Designing a minibinder against a Rhabditina globin domain

The target is a globin domain-containing protein from Rhabditina.

Target sequence: MDCLNNNNNNKEADALRAQISRLTQRQRELIRTSYQSLEAESTKNGLGLFVRLFAEFPSYKAIWPQFRAIPDSSLIASDKLRNHATVYMAGLKRIVAVLDDNEKLIEATARIANSHLKWHICKYHIENMVPGLLEVLSICMEGKMTEEVSEAWQTLYDIIGNMITIQKGARKSIP

Starting binder sequence: YLFDAPNLEDAIEKVNNQPSYTPKEKKLLIFMYKSFDEGLKKGISEDDVFDAFMDALSGDEDVEASIKKFLNQ

Computed backbone of the complex, before any changes:
């Protein structure tokens, strides 16, 4: 069965490649430089992202078993949330480190998207992280935030969300 | 390599020199980078080790014990 699905694997690879082609070289540079602002206060910014996400979408806290029992008023002081945010923000380097190598960028983003399948995260969850991310960026960039930077990060997260959808469809096609 | 560090010692130095990290956060990140290095020596990619970290941090498990088990499977 699987050996007869070479066309499906090529379609998936082409779809993933097409998603990455949506990031221009200018947008890649904007992501790289603005990530430096995030990294300067990495844990604080990551914590801000997740607190904003859970404030806007309270049900998303249930995605993470270790956060379910923590009252919302205690989240910002939670070691569990801080540890998650610390590693999450450091992990964005998986993308930033390869922005100039198109094949590695495809691999890194596709891998990140694939990991979300086992966490039962869909594209709309990724979309709903974007407003909090943009707010945190605006604060940490201290007036250097532009519509171009905003659009670059929105495009990146939309790409990852689309890759989740593409890979989820492919898994349904493979026994 | 090691998410943009040329070697383990450089990654550890960068973490230790970041004033915004608490001692707990430094310890966590250093453990992560040491785990990347051990994984690479065993043929386990940094991406696989990182995913194991996110899984452990997303669950109710002891992160250090979970990662040590993952690396020794």
């Amino acid at each position: 069965m699987d050996c007869l699905n070479n066309n499906n694997n090529n379609k998936e690879a082409d779809a993933l490649r097409a998603q990455i082609s949506r990031l221009t070289q200018r947008q890649r540079e904007l992501i790289r430089t603005s990530y430096q602002s995030l990294e300067a206060e990495s844990t604080k910014n990551g914590l801000g992202l997740f607190v904003r996400l859970f404030a806007e979408f309270p049900s998303y806290k249930a995605i993470w078993p270790q956060f379910r029992a923590i009252p919302d008023s205690s989240l910002i002081a939670s070691d569990k949330l801080r540890n998650h945010a610390t590693v999450y923000m450091a992990g964005l380097k998986r993308i930033v480190a390869v922005l100039d190598d198109n094949e590695k960028l495809i691999e890194a983003t596709a891998r990140i998207a694939n990991s979300h399948l086992k966490w039962h995260i869909c594209k709309y969850h990724i979309e709903n992280m974007v407003p909090g991310l943009l707010e945190v960026l605006s604060i940490c960039m201290e007036g250097k935030m532009t519509e171009e930077v905003s659009e670059a990060w929105q495009t990146l997260y939309d790409i990852i969300g689309n890759m989740i959808t593409i890979q989820k469809g492919a898994r349904k096609s493979i026994p | 390599y090691l998410f943009d560090a040329p070697n383990l010692e450089d990654a550890i130095e960068k973490v230790n020199n970041q004033p915004s990290y608490t001692p707990k956060e430094k310890k966590l990140l250093i453990f992560m980078y040491k785990s990347f290095d051990e994984g690479l020596k065993k043929g386990i990619s940094e991406d696989d080790v990182f995913d194991a970290f996110m899984d452990a941090l997303s669950g109710d498990e002891d992160v250090e014990a979970s990662i040590k088990k993952f690396l020794n499977q």

All the structures and binding effects described here come from computation, and none has been measured.

The first mutant carries Leu29Gln, in helix 2 of the binder, and gives a large predicted loss of binding. Both side chains rest against target Thr86, but the mutant loses other contacts, including the salt bridge from binder Glu25 to target Arg82. Glutamine's amide is costly to shield from water, so this spot probably prefers a nonpolar group. The starting design remains the parent sequence, the one on which new edits are made.

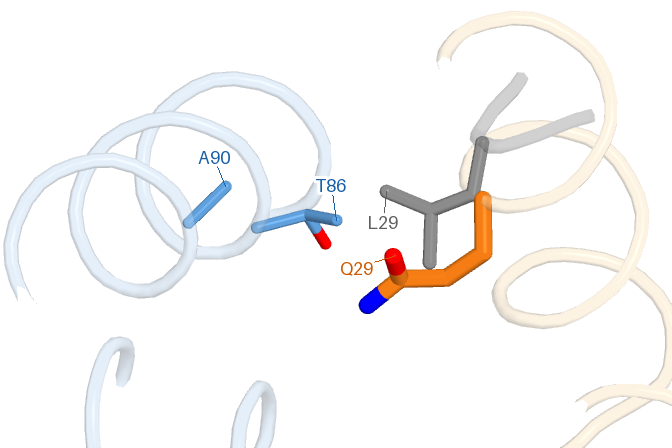
Leu29Gln beside target Thr86 and Ala90, with the old side chain in gray, the new one in orange and target residues in blue. Dashes in these pictures mark polar contacts in a single prediction; the description keeps to bonds found in a majority of the models.

Phe3Asp, in the binder's opening loop, reduces predicted binding. Phenylalanine lies across target Ala90, Lys93 and Arg94, whereas aspartate reaches only Lys93, forming a salt bridge. Lysine and arginine have long hydrocarbon stems, and an exposed ion pair apparently does not make up for a ring that covers them. The edit is dropped.

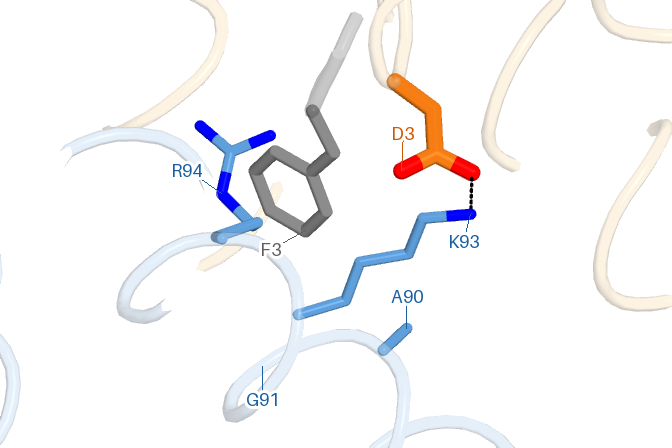
Phe3Asp with target Ala90, Gly91, Lys93 and Arg94.

The mutant combining Glu25Asp, Phe50Leu and Asp51Pro comes out far behind in the prediction. It cannot be placed reliably on the target, so its new contacts are unknown. In the parent sequence, Phe50 covers target Val87, Gly91 and Arg94, while binder Asp51 pairs with target Arg94 and Arg111. Leucine offers less surface, and proline removes a charge and may distort binder helix 3. Either could contribute to the loss.

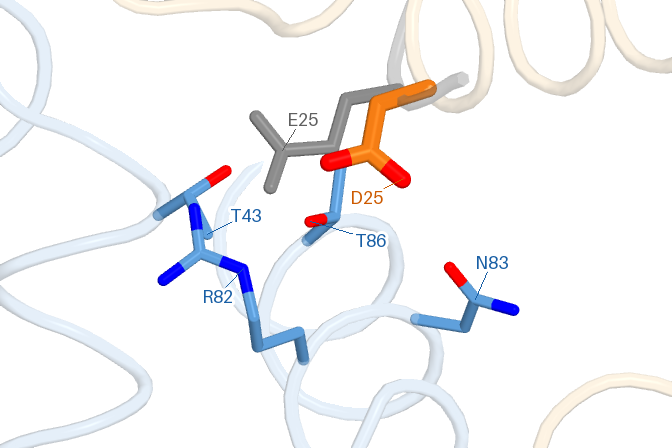
Glu25Asp, with the mutant laid onto the parent's pose, near target Thr43, Arg82, Asn83 and Thr86.

Lys24Val with Glu25Asp produces a predicted gain. Binder position 24 trades a salt bridge with target Asp79 for simple packing against it. Binder Asp25 keeps the contact with target Thr43 and the bridge to Arg82, and now lies against that arginine instead of Thr86. The shorter side chains may fit more snugly, though their contributions cannot be separated. Both edits enter the parent sequence.

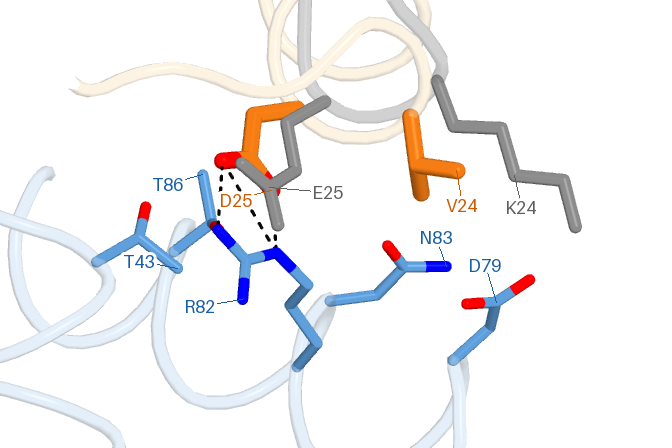
Lys24Val and Glu25Asp with target Thr43, Asp79, Arg82 and Thr86.

With Phe3Asp, Leu28Tyr and Leu57Thr together, predicted binding is greatly reduced. Binder Asp3 again pairs with target Lys93, but also approaches the like charge of Glu39. Binder Tyr28 touches the same residues as the leucine did, and binder Thr57 exchanges contact with target Asn83 for packing and a backbone hydrogen bond at His84. Phe3Asp was unfavorable alone and is a reasonable suspect, although the other edits may add to the cost.

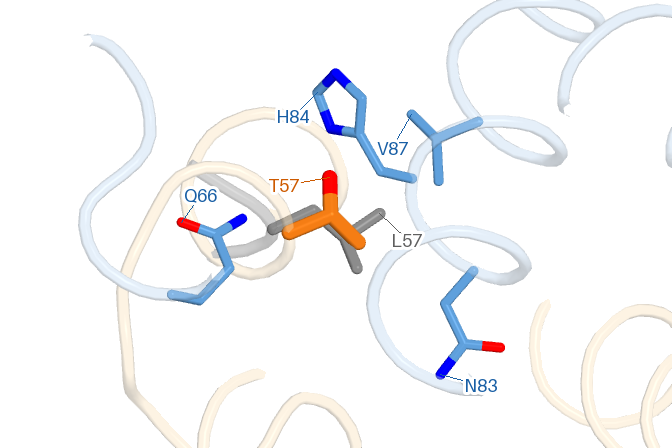
Leu57Thr among target Gln66, Asn83, His84 and Val87.

The next mutant, Gln18Asn with Gly59Leu and Asp60Gly, comes out ahead in the prediction. Binder position 18 gives up a faint contact with target Glu39 and Ala40. The new leucine grazes target Pro65 and Gln66, and the new glycine only brushes Gln66, where aspartate had rested on Pro65. Elsewhere, binder Asp55 recovers a hydrogen bond to target Trp119. These marginal contacts explain little; glycine may simply suit the turn out of helix 3. All three edits are carried forward.

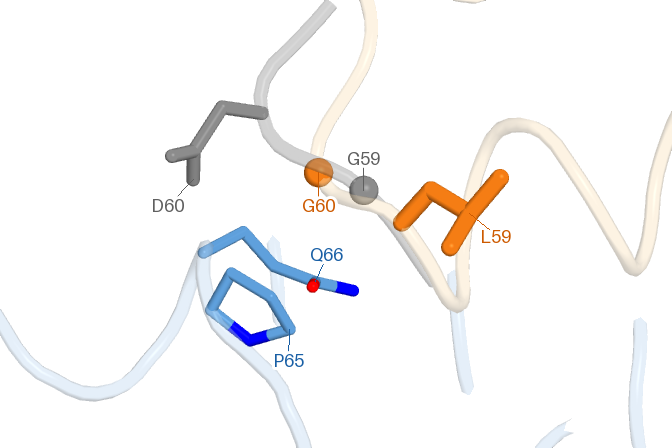
Gly59Leu and Asp60Gly beside target Pro65 and Gln66.

Leu28Phe, Asp47Pro and Leu59Gly together bring a large predicted loss. The phenylalanine adds a contact with target Val87, but the proline gives up a salt bridge to target Arg94, and the glycine has no stable contact. Proline lacks a backbone amide hydrogen and glycine is very flexible, so binder helix 3 may also be less well supported. The parent sequence stays as it is.

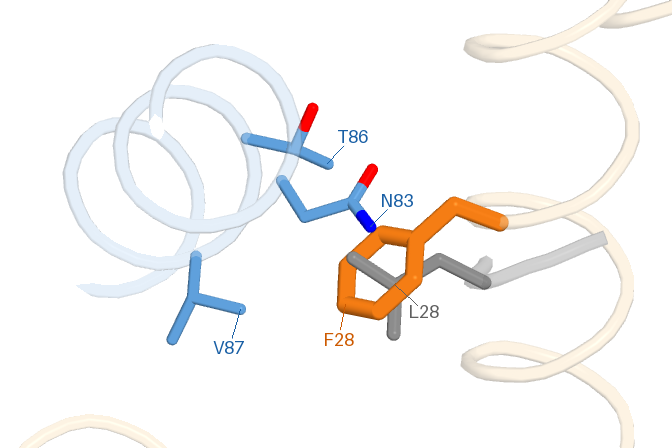
Leu28Phe with target Asn83, Thr86 and Val87.

Predicted binding is reduced by the pair Asp55Asn and Leu59Phe. Binder Asp55 makes a salt bridge to target Lys118 and a hydrogen bond to Trp119, while the neutral asparagine hardly engages either. The phenylalanine settles against target Pro65 and Trp119. Since asparagine is about the size of aspartate, a plausible reading is that the lost charge outweighs the added packing.

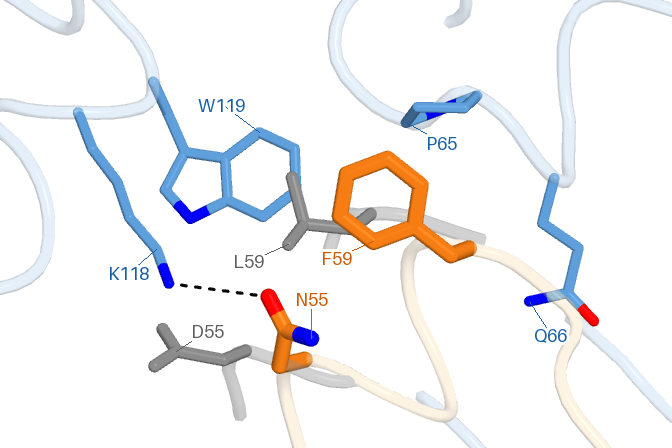
Asp55Asn and Leu59Phe with target Pro65, Gln66, Lys118 and Trp119.

A mutant with Asp47Glu, Met54Leu and Ser58Asp falls far behind in the prediction. The glutamate keeps the old partners, and the new aspartate adds hydrogen bonds to target Trp64 and Trp119. Binder Met54, however, had reached target Ile112 and Trp119, and the branched leucine only skims Val87 and Ser115. Lost methionine packing may be responsible, as may the cost of putting a charge among aromatic rings.

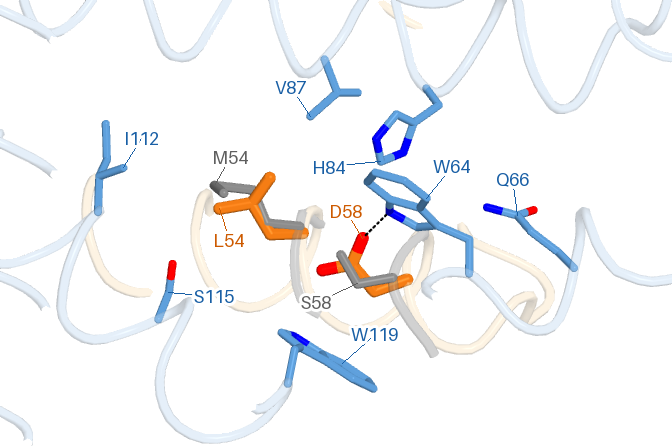
Met54Leu and Ser58Asp with target Trp64, Val87, Ile112, Ser115 and Trp119.

Asp48Glu with Asp55Tyr also gives a large predicted loss. The longer glutamate fails to keep the salt bridge to target Arg111, and the tyrosine lies against target Trp119 without the old hydrogen bond or the bridge to Lys118. Losing these ion pairs is the likely cause. Notice that an edit can preserve a charge and still move it away from its partner.

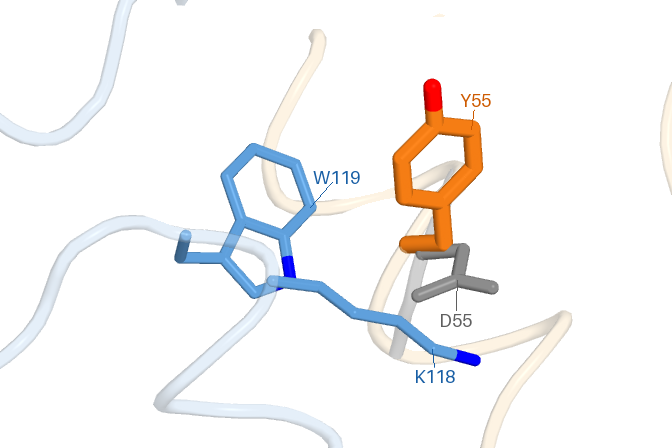
Asp55Tyr beside target Lys118 and Trp119.

When Val24Lys, Leu59Phe and Val63Leu are combined, predicted binding is essentially unchanged. The lysine restores the bridge to target Asp79, the phenylalanine meets target Pro65 and Trp119, and binder position 63 has no lasting contact either way. The added contacts may be worth little, or may be offset, as binder Ser58 leaves target Trp119. Seeing Leu59Phe tolerated here strengthens the suspicion against Asp55Asn in the earlier pair. The parent sequence is retained.

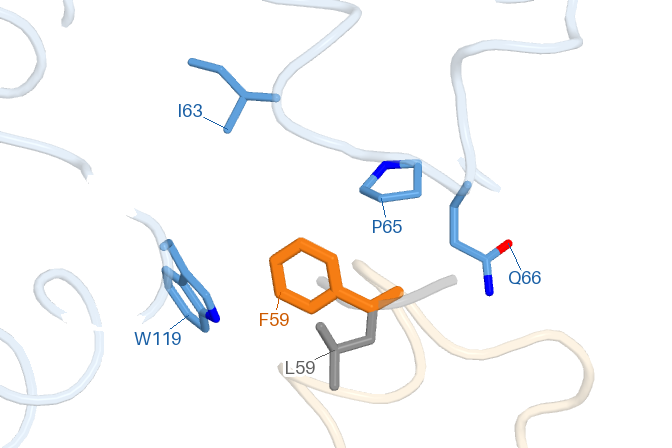
Leu59Phe with target Ile63, Pro65, Gln66 and Trp119.

Asp4Phe, made alone, comes out behind in the prediction. In the parent sequence this loop aspartate forms a salt bridge with target Lys93, and the phenylalanine finds no consistent partner. The edit seems to exchange a useful charge for a hydrophobic ring with nothing on the target to cover.

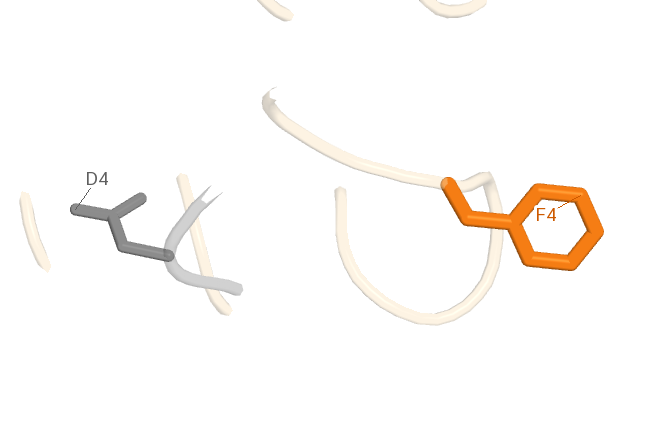
Asp4Phe, with the parent binder laid onto the mutant's pose and no target residue near enough to draw.

Leu28Thr and Leu29Tyr together lead to a predicted loss. The threonine turns packing against target Asn83 into a hydrogen bond, and both new residues still touch target Thr86. As with Leu29Gln, the contacts survive while the side chains become more polar, which suggests that leucine's shape and nonpolar surface suit this face of helix 2.

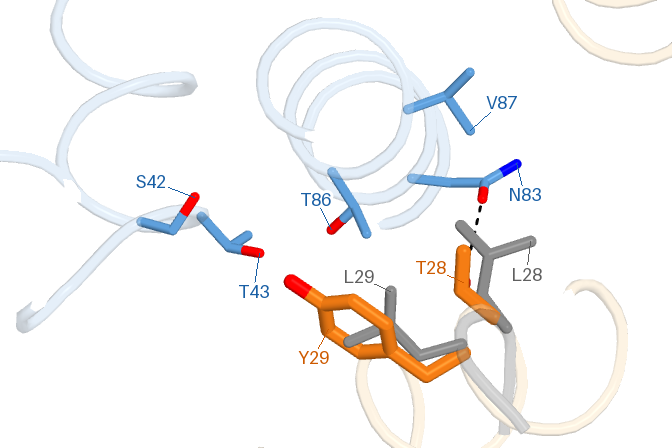
Leu28Thr and Leu29Tyr with target Thr43, Asn83, Thr86 and Val87.

For Asp25Gly, Asp55Glu and Leu57Gln in combination, predicted binding is sharply reduced. No dependable bound arrangement emerges, so only the old contacts can guide us. Glycine removes the acid that paired with target Arg82, glutamate lengthens the one that met target Lys118 and Trp119, and glutamine replaces a nonpolar neighbor of target Val87. Any of these could matter.

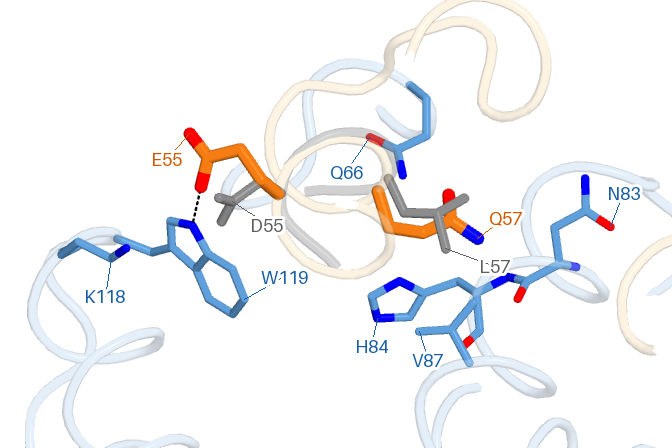
Asp55Glu and Leu57Gln with target Gln66, His84, Val87, Lys118 and Trp119.

Leu57Ser, made alone, improves predicted binding. Serine keeps the backbone hydrogen bond to target Gln66 and the contact with Val87, and adds a hydrogen bond to His84. Nearby, binder Asp55 now lies against target Lys118, and binder Leu59 against target Trp119. A small hydroxyl side chain appears to suit this partly polar site and may let the end of helix 3 sit closer. Threonine here was part of a losing mutant, but accompanying edits obscure its effect. Ser57 joins the parent sequence.

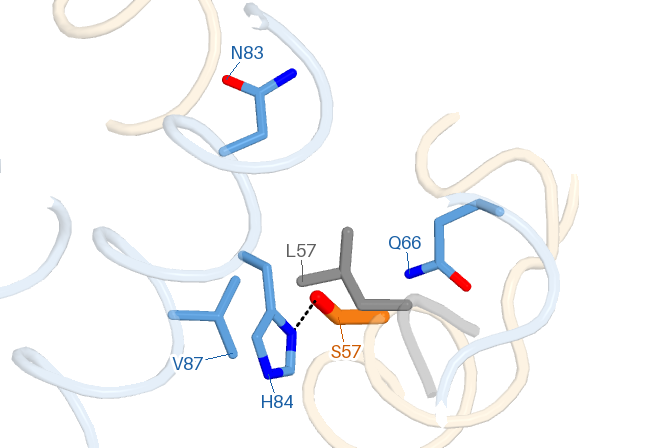
Leu57Ser among target Gln66, Asn83, His84 and Val87.

The mutant carrying Val24His, Phe50Asp and Ser57Ile shows a large predicted loss. The histidine gains a hydrogen bond to target Asn83, while the isoleucine replaces the hydrogen bond to target His84 with packing. Binder Phe50 had spanned target Val87, Ala90, Gly91 and Arg94, and aspartate retains only Arg94. Binder Met54 also loses its hold on target Ile112 and Trp119. Removing the ring is a likely cause, though this mutant does not isolate it.

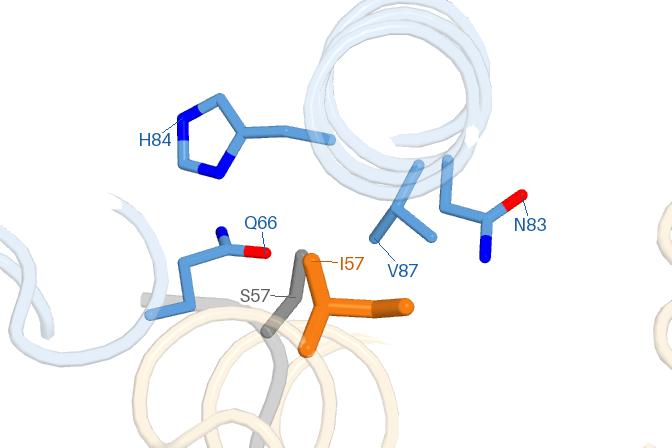
Ser57Ile with target Gln66, Asn83, His84 and Val87.

Phe50Glu by itself comes out far behind in the prediction. Glutamate makes a hydrogen bond to the backbone of target Gly91 and still touches Arg94, but leaves Val87 and Ala90. Because glycine has no side chain, target Gly91 probably leaves a shallow hollow that a flat ring fills well and a charged group fills poorly. Here the loss can be assigned to replacing binder Phe50.

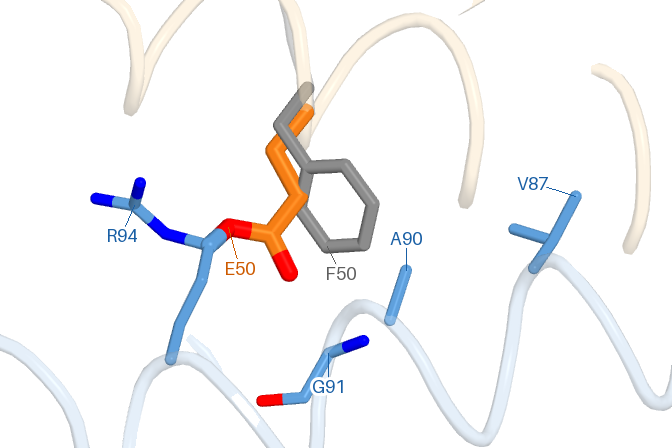
Phe50Glu against target Val87, Ala90, Gly91 and Arg94.

The best design overall is the parent sequence that emerges from Leu57Ser. It carries Gln18Asn, Lys24Val, Glu25Asp, Leu57Ser, Gly59Leu and Asp60Gly. Its predicted binding is greatly improved over the start, and its interface is modelled with confidence.

Final binder sequence: YLFDAPNLEDAIEKVNNNPSYTPVDKKLLIFMYKSFDEGLKKGISEDDVFDAFMDASSLGEDVEASIKKFLNQ

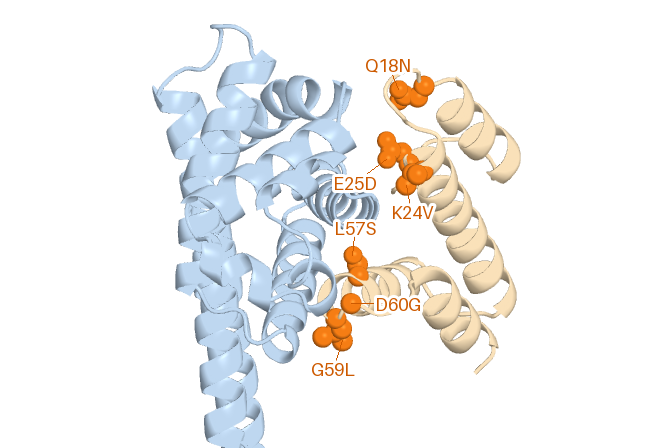
The whole final complex, with the target in pale blue, the binder in pale orange and side chains that differ from the start as orange spheres.

The predictions favor a binder with a nonpolar center. Single edits give the clearest support to an aromatic ring at binder position 50, over target Val87, Ala90 and Gly91, and to leucine at binder position 29, against target Thr86. Combined edits suggest keeping binder Leu28, as well as the flexible Met54 that reaches target Ile112 and Trp119. At binder position 57, they prefer a small serine that can hydrogen bond to target His84.

Around that center, the predictions favor short acidic side chains facing the target's basic ones: binder Asp4 with target Lys93, and likewise Asp25 with Arg82, Asp47 with Arg94, Asp48 and Asp51 with Arg111, and Asp55 with Lys118. Of these, only Asp4 is tested alone. The predictions argue against acids in place of binder Phe3 or Phe50, against more polar residues at binder position 29 and, less certainly, against prolines in helix 3. A new hydrogen bond or salt bridge is generally not expected to pay for lost nonpolar packing at the center.